# Editing an antibody Fv against a Wizardvirus helix-turn-helix protein

Target, a helix-turn-helix DNA binding domain protein from Wizardvirus: MTAVKASDVMDLPEVATAVGWTIQSARVMYSRSRWNRDAGTPGRADLPPPLRTVSGRYPIWARADIEAWMTRRTKRSEHQPHE

Starting Fv, numbered sequentially along each chain: VH: EVQLVESGGGLVQPGGSLRLSCAASGFLLLYQTTNWVRQAPGKGLEWVGEIRSKLRGSTTHYAESVKGRFTISRDDSKNSLYLQMNSLKTEDTAVYYCARDYGSLGGEPFVEFEPPPWGQGTTVTVSS VL: DIVMTQTPLSLSVTPGQPASISCKSSQSLLSSDGDTLLNWVLQKPGQSPQRLIYEVSNRFSGVPDRFSGSGSGTDFTLKISRVEAEDVGVYYCMQSLKLRTFGQGTKLEIK

Folding the sequences together gives this model.
């Protein structure tokens, strides 16, 4: 069984910081994403499934999954080409 | 707590070099575009340059006034941003700030962005 | 280079009264993705700058509702509906479409 390194995972506060959201907005997004997944109607922009939920409450994601998610959501215009 | 702390400022002669550092805590510079902005004494803000997030290839871009003389880099293991300043001129005298952009992911009406932090600044004086 | 021009450069306001600051860009700030990349920054006396508004009209978390941004294309306005003593400082517009350029700043003072 392969151990998961702390640097290989992110919790919800780390996800919020990575994208610049308030923690409250991140909680809403997580709740919406989970609800959509449970209903069988996942949205394209929803947070990916967590690796696990610690103590039944605290989601933890693979960093690679969050990076893929951020890539899918990043607007092309975030930083316009110069010149 | 989200913080940026600049250091490395000082007095240097024209033609000299200086390296500024910006240590980040509470977020990862790797996933954020960060900027150097300067303010000459009694003057307004002037953008110096940026390093883009990993999602945008970590590319660097510079104002014309510093292009070729200044180099921005990021050390992901130390979560730190650097400004290498070469061929310094008296007009480079300023307080230098590092500043984070507001983030790349929006589009949901209920999403709020944290105010992106600025550091407290570090002073560079270029004087003979 | 996109030039950013602010008017007025100085503004003196009675507490409780509105204030309005204009910012004009030399080119449209509309990006290919449909976002308009105009930002507002405040520098209070003796402090580091702080961001107020991104993409014309969106307040960052914790920015009071009395601050509002509007405009499109090349013409933008920051309004403060009721100026308070804590609002004193220098207000900058900043474009982020092509590199970044700050306006000259507008100093807000209380009468």

All structures and changes in binding described here were predicted by computation, not measured.

## Variant 1: VH G106F

VH G106F, in CDR-H3, left predicted binding about the same. The glycine backbone had hydrogen-bonded to target R73, whereas phenylalanine lay against target R44, R73 and K75. Other contacts came and went, including the loss of VH L105 against target V19, so gains and losses may have cancelled. The starting design remained the running best.

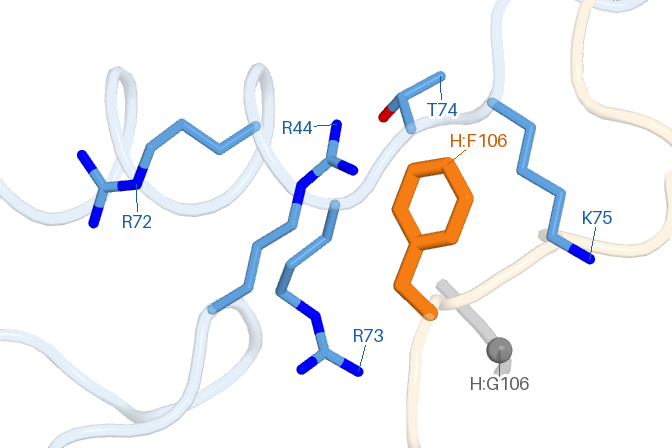
VH G106F near target R44 and R72 to K75, with the old side chain gray, the new one orange and target residues blue. Only one of the repeated predictions is pictured each time, with dashes for its possible hydrogen bonds; the text follows the consensus of the predictions, so the two can differ.

## Variant 2: VH Y31F

VH Y31F, in CDR-H1, was a far poorer predicted binder and was dropped. Tyrosine had rested against target A18, E67 and M70 and hydrogen-bonded to E67. The variant could not be placed reliably on the target. Since phenylalanine lacks only the hydroxyl, that group probably helped anchor the loop on this helix.

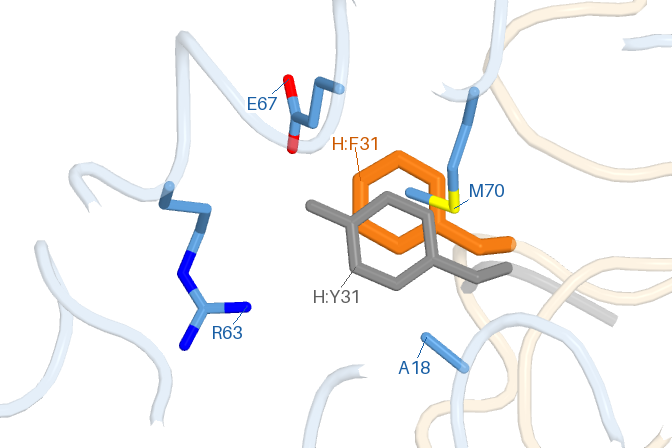
VH Y31F overlaid on the earlier pose, with target A18, R63, E67 and M70.

## Variant 3: VL R100N

VL R100N, in CDR-L3, gave a comparable predicted binder and was not kept. Arginine had hydrogen-bonded to target H79, while the shorter asparagine found no lasting partner. This bond near the target's C-terminus appeared dispensable.

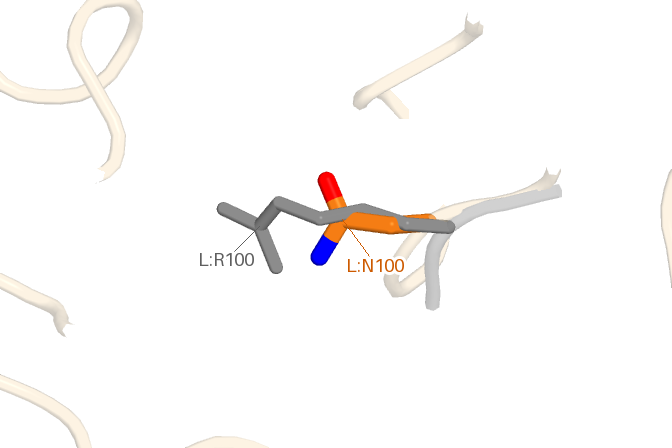
VL R100N, with the old binder overlaid on the new pose and no target residue near enough to draw.

## Variant 4: VH R100Y

With VH R100Y, at the base of CDR-H3, the Fv was a poorer predicted binder, so arginine stayed. It had only grazed target T17 and G20, yet the tyrosine variant had no dependable binding geometry. Such faint contacts did not explain the result, though a rigid ring may have fitted badly at the foot of the loop.

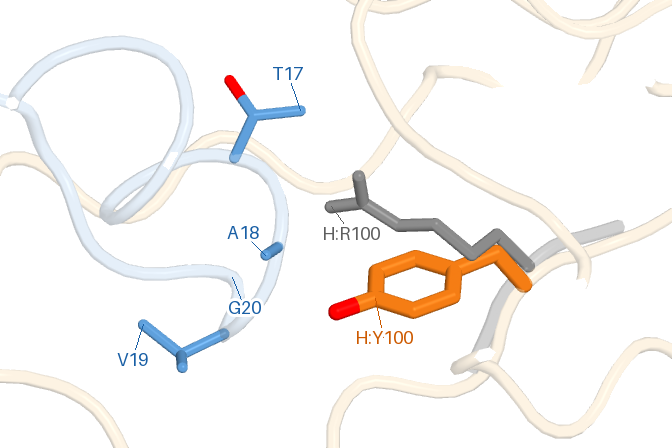
VH R100Y overlaid on the earlier pose, with target T17 to G20.

## Variant 5: VH F110Y

The CDR-H3 edit VH F110Y produced a poorer predicted binder and was discarded. Phenylalanine had covered target V28 and M29, but tyrosine gave up both and merely brushed target R32. The added hydroxyl probably suited that nonpolar helical patch badly. The salt bridge from VH R56 to target E78 also disappeared.

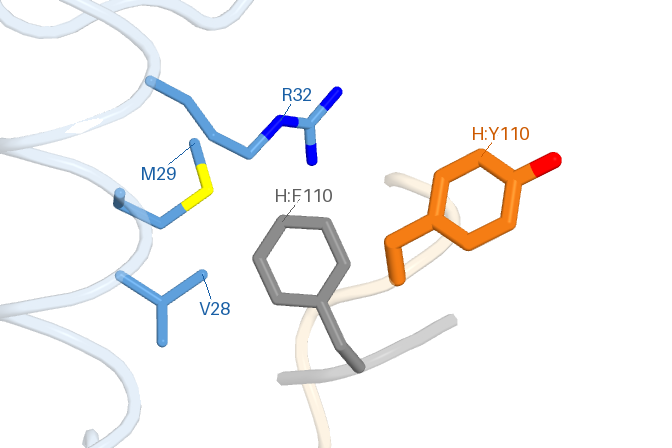
VH F110Y beside target V28, M29 and R32.

## Variant 6: VH R100L

VH R100L made little difference to predicted binding and was not adopted. Leucine lost arginine's faint contacts with target T17 and G20, and the pose shifted. VH L55 reached target E67, while VH L105 and V111 left target V19 and W21, respectively. Arginine itself thus seemed unnecessary, suggesting that the earlier penalty was particular to tyrosine.

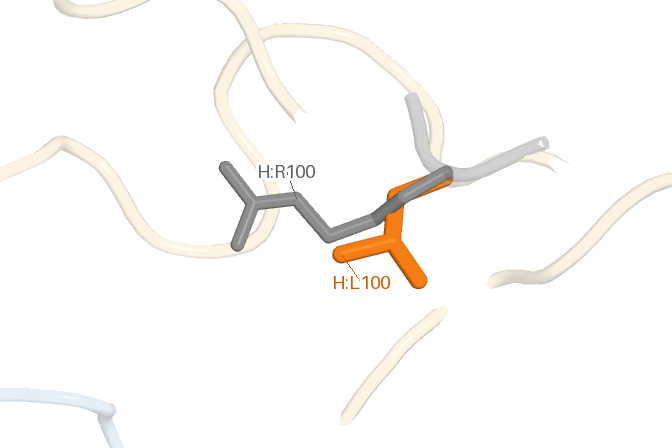
VH R100L, with the old binder overlaid on the new pose and no target residue within drawing range.

## Variant 7: VH Y31F/S104K/F110G

VH Y31F/S104K/F110G, spanning CDR-H1 and CDR-H3, was a much poorer predicted binder and was set aside. No trustworthy pose emerged. The edits removed the hydroxyl facing target E67, replaced the serine beside target E78 and deleted the ring covering target V28 and M29. VH Y31F alone had already caused a large drop, so the other edits could not be judged.

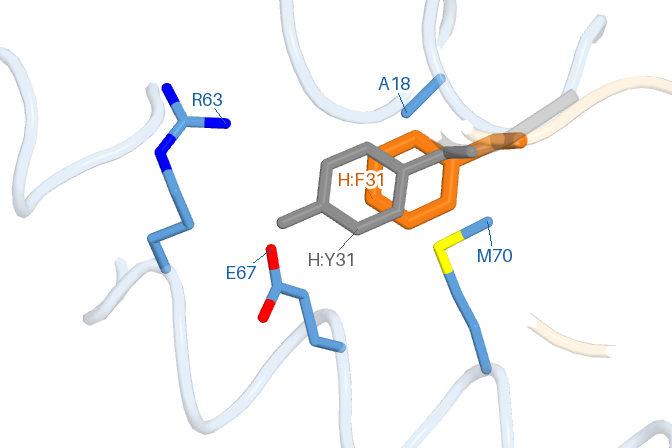
VH Y31F within the combined variant, with target A18, R63, E67 and M70.

## Variant 8: VH S104L

Predicted binding held level with VH S104L, in CDR-H3. Serine had sat against target E78, and leucine leaned on target T74 instead. The position accepted a larger, nonpolar side chain, apparently as an even trade of contacts. The starting design was still the running best.

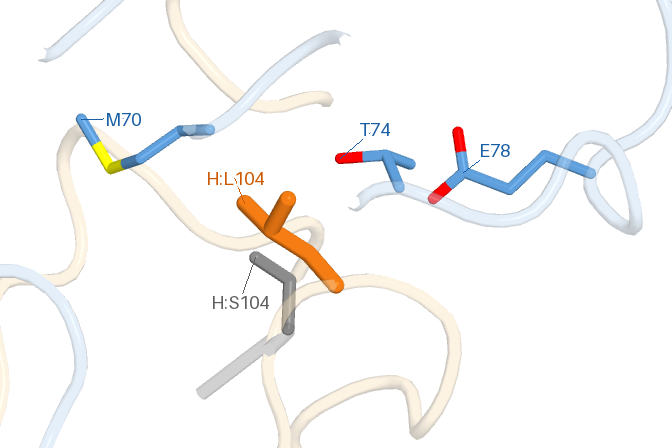
VH S104L with target M70, T74 and E78.

## Variant 9: VH E112Q

VH E112Q, in CDR-H3, was a better predicted binder and became the running best. Both residues used their backbone to hydrogen-bond with target S25 and the backbone of target T22. Glutamine also settled against T22. A neutral amide generally costs less to shield from water than a carboxylate, which may have allowed the closer fit.

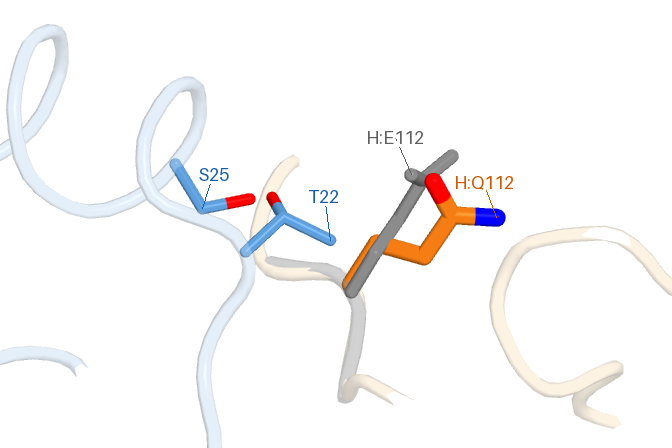
VH E112Q with target T22 and S25.

## Variant 10: VH G106E

Adding VH G106E gave neither a better nor a poorer predicted binder, and the running best stood. Glutamate preserved glycine's hydrogen bond to target R73, added a bond to that residue's backbone, touched target K75 and formed a salt bridge with target R44. These contacts did not explain the flat outcome, although exposed salt bridges often yield little net energy.

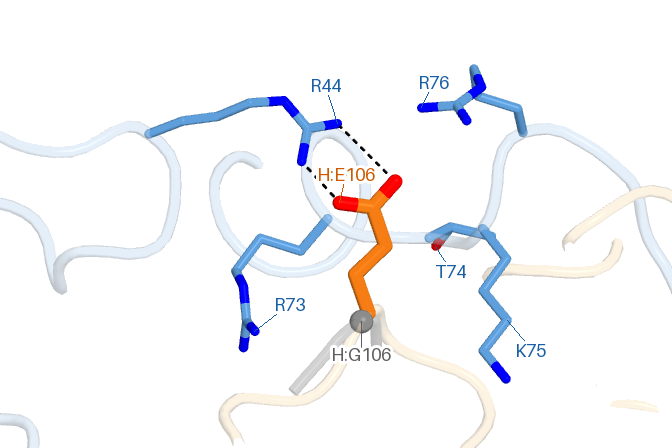
VH G106E among target R44 and R73 to R76.

## Variant 11: VH Y31M

VH Y31M made the Fv a poorer predicted binder and was rejected. Methionine retained contact with target A18 and M70 but could not reproduce tyrosine's hydrogen bonds to target R63 and E67. Salt bridges from VH K54 and R56 to target E67 and E78 went too. This again implicated the hydroxyl, though the contacts left unclear why methionine cost less than phenylalanine had.

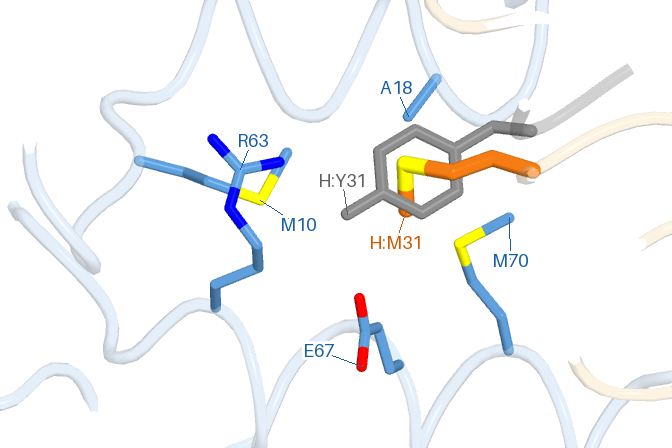
VH Y31M with target M10, A18, R63, E67 and M70.

## Variant 12: VH G103L/G106E/F113M

VH G103L/G106E/F113M, all in CDR-H3, yielded a better predicted binder and was carried forward with VH E112Q. VH L103 lightly touched target A18, V19 and M70, where glycine had only skimmed V19. VH E106 again paired with target R44 and added backbone bonding to target R73. VH M113 exchanged the ring's firm contact with target G20 and W21 for glancing ones along V19 to T22.

Elsewhere, the VH S104 backbone gained hydrogen bonds to target K75 and E78, and VH E50 bonded to target H82, while VH L105 left target M70. The loop may have seated better as a whole. VH G106E alone had been neutral, and no single edit could be credited.

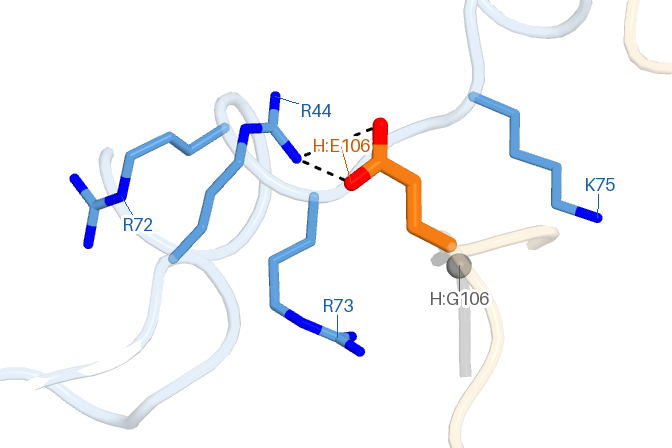
VH G106E within the combined variant, with target R44, R72, R73 and K75.

## Variant 13: VH L55S

VH L55S, in CDR-H2, was about as good a predicted binder as the running best and was not retained. Leucine had lain against target M70 and T71, whereas serine scarcely reached T71. The salt bridge from VH K54 to target E67 was among further losses. The contacts did not reveal why this cost so little.

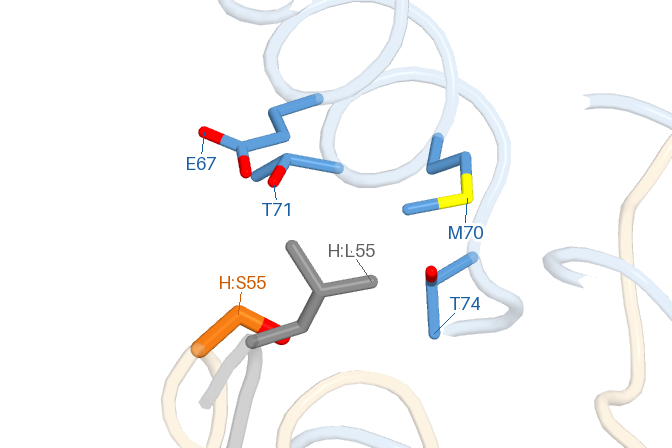
VH L55S near target E67, M70, T71 and T74.

## Variant 14: VH L103M/M113F/E114N

The CDR-H3 combination VH L103M/M113F/E114N was a poorer predicted binder and went no further. VH M103 pressed more closely on target V19 and M70, and the restored VH F113 covered target G20 and W21. VH N114 kept glutamate's contacts with target G20 and T22 and added a bond to the W21 backbone.

However, VH Y31 lost target A18, and VH E50 lost target H82. Those losses or the missing charge at VH 114 may have outweighed the closer local fit, but the edits could not be separated.

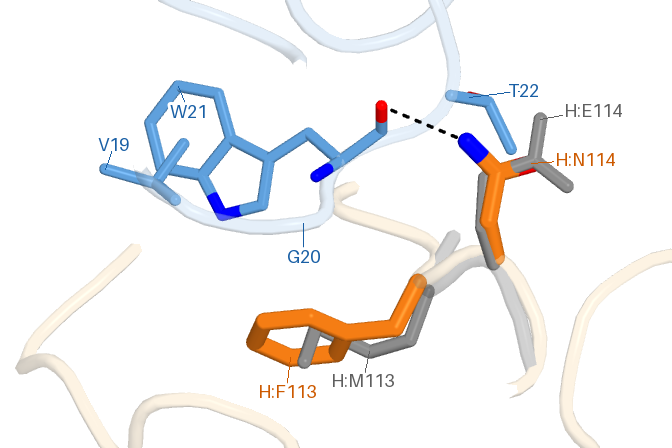
VH E114N and M113F along target V19 to T22.

## Variant 15: VH E50S/E114Y with VL S96Y

VH E50S/E114Y (CDR-H2 and CDR-H3) with VL S96Y (CDR-L3) gave a poorer predicted binder, leaving the running best unchanged. Serine at VH 50 dropped the hydrogen bond to target H82. VH Y114 held on to target G20 and T22 and also met W21, while VL 96 had no persistent target contact before or after. VH R56 lost contacts with target E78. Removing either glutamate could have contributed, but neither edit was isolated.

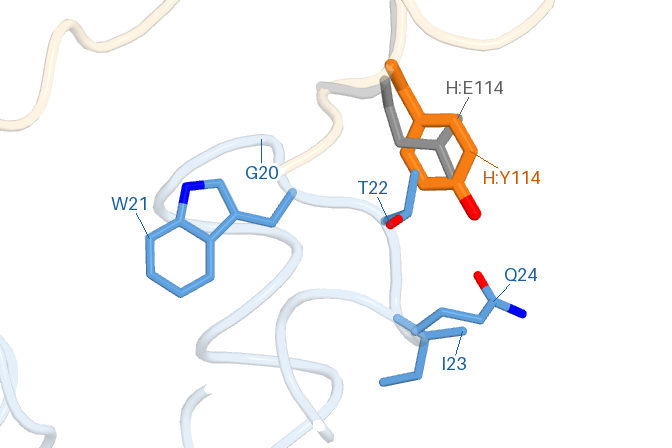
VH E114Y along target G20 to Q24.

## Variant 16: VH R56I

With VH R56I, in CDR-H2, the Fv was a better predicted binder and became the running best. Arginine had engaged target E78 through a salt bridge, a backbone hydrogen bond and close contact. Isoleucine instead nestled against target E78 and H79.

In CDR-H3, VH R100 gained a bond to the target T17 backbone, and VH Y102 met target V19 and G20. The broader fit apparently outweighed the loss of arginine's salt bridge and that between VH K54 and target E67.

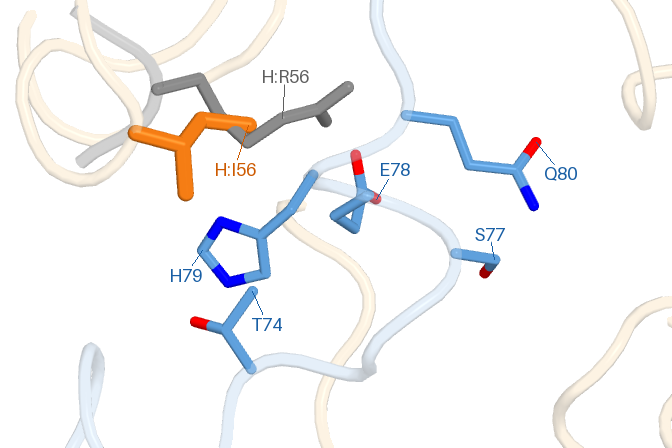
VH R56I with target T74 and S77 to Q80.

## Variant 17: VH I56G

VH I56G was a poorer predicted binder, so isoleucine stayed. Glycine formed a backbone hydrogen bond with target E78 but had no side chain to lay against E78 and H79. The contacts of VH R100 with target T17 and VH Y102 with target V19 also vanished. Isoleucine's benefit therefore probably came from its own bulk and shape, beyond simply removing arginine.

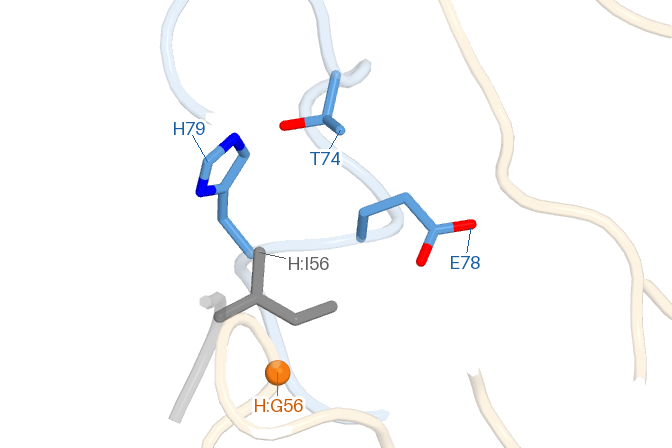
VH I56G with target T74, E78 and H79.

## Variant 18: VH E114H

VH E114H, in CDR-H3, resulted in a poorer predicted binder and was not kept. Like glutamate, histidine bonded backbone to backbone with target G20 and rested on target T22, so the contacts offered no explanation. Every variant replacing this glutamate had fared worse, hinting at a role for its negative charge, though only this one tested the position alone.

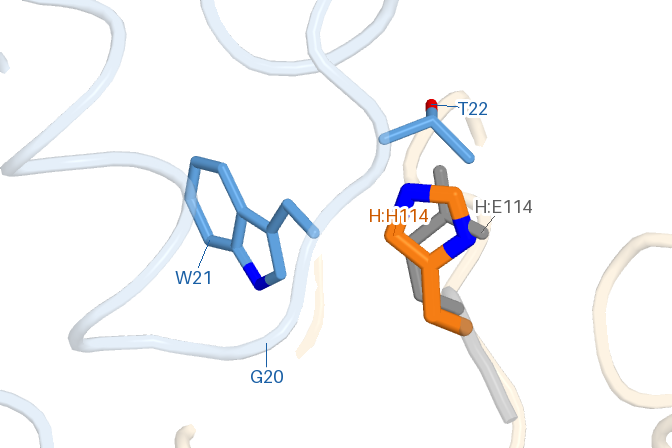
VH E114H with target G20, W21 and T22.

## The final design

The overall best was variant 16, carrying VH R56I/G103L/G106E/E112Q/F113M and an unchanged VL. It was a far better predicted binder than the starting design, with a confidently modelled interface.

Final sequence: VH: EVQLVESGGGLVQPGGSLRLSCAASGFLLLYQTTNWVRQAPGKGLEWVGEIRSKLIGSTTHYAESVKGRFTISRDDSKNSLYLQMNSLKTEDTAVYYCARDYLSLEGEPFVQMEPPPWGQGTTVTVSS VL: DIVMTQTPLSLSVTPGQPASISCKSSQSLLSSDGDTLLNWVLQKPGQSPQRLIYEVSNRFSGVPDRFSGSGSGTDFTLKISRVEAEDVGVYYCMQSLKLRTFGQGTKLEIK

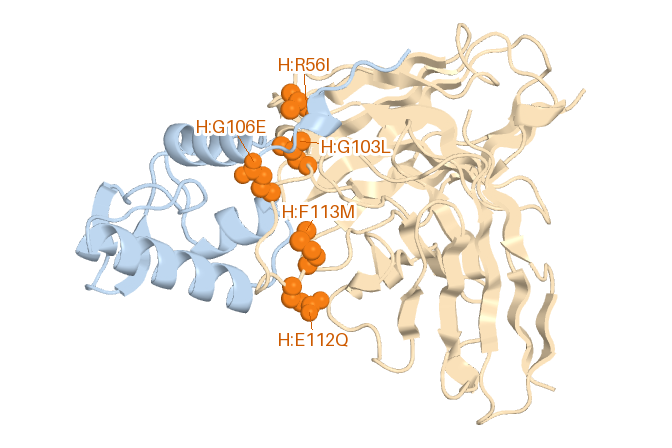
The final complex, with the target pale blue, the binder pale orange and side chains that differ from the start as orange spheres.

## What this target wants from a binder

The predictions favored an interface carried largely by CDR-H3. The backbone at VH 112 and 114 bonded to target T22 and G20, and that at VH 104 and 106 to target K75 and R73. VL contributed D35 and E55, both paired with target K75, though neither was tested.

The clearest side-chain preferences were tyrosine at VH 31, bonding to target R63 and E67, and phenylalanine at VH 110, over the nonpolar target V28 and M29. The predictions also favored neutral glutamine at VH 112, glutamate at VH 114 and branched, nonpolar isoleucine at VH 56, against target E78 and H79. VH L103, E106 and M113 were supported only as a set. VH 55, VH 104 and VL 100 each tolerated a quite different residue.

The predictions argued against removing the hydroxyl at VH 31, adding one at VH 110, or placing tyrosine at VH 100, glycine at VH 56 or histidine at VH 114. Extra contacts alone, even a new salt bridge, did not reliably make a better predicted binder.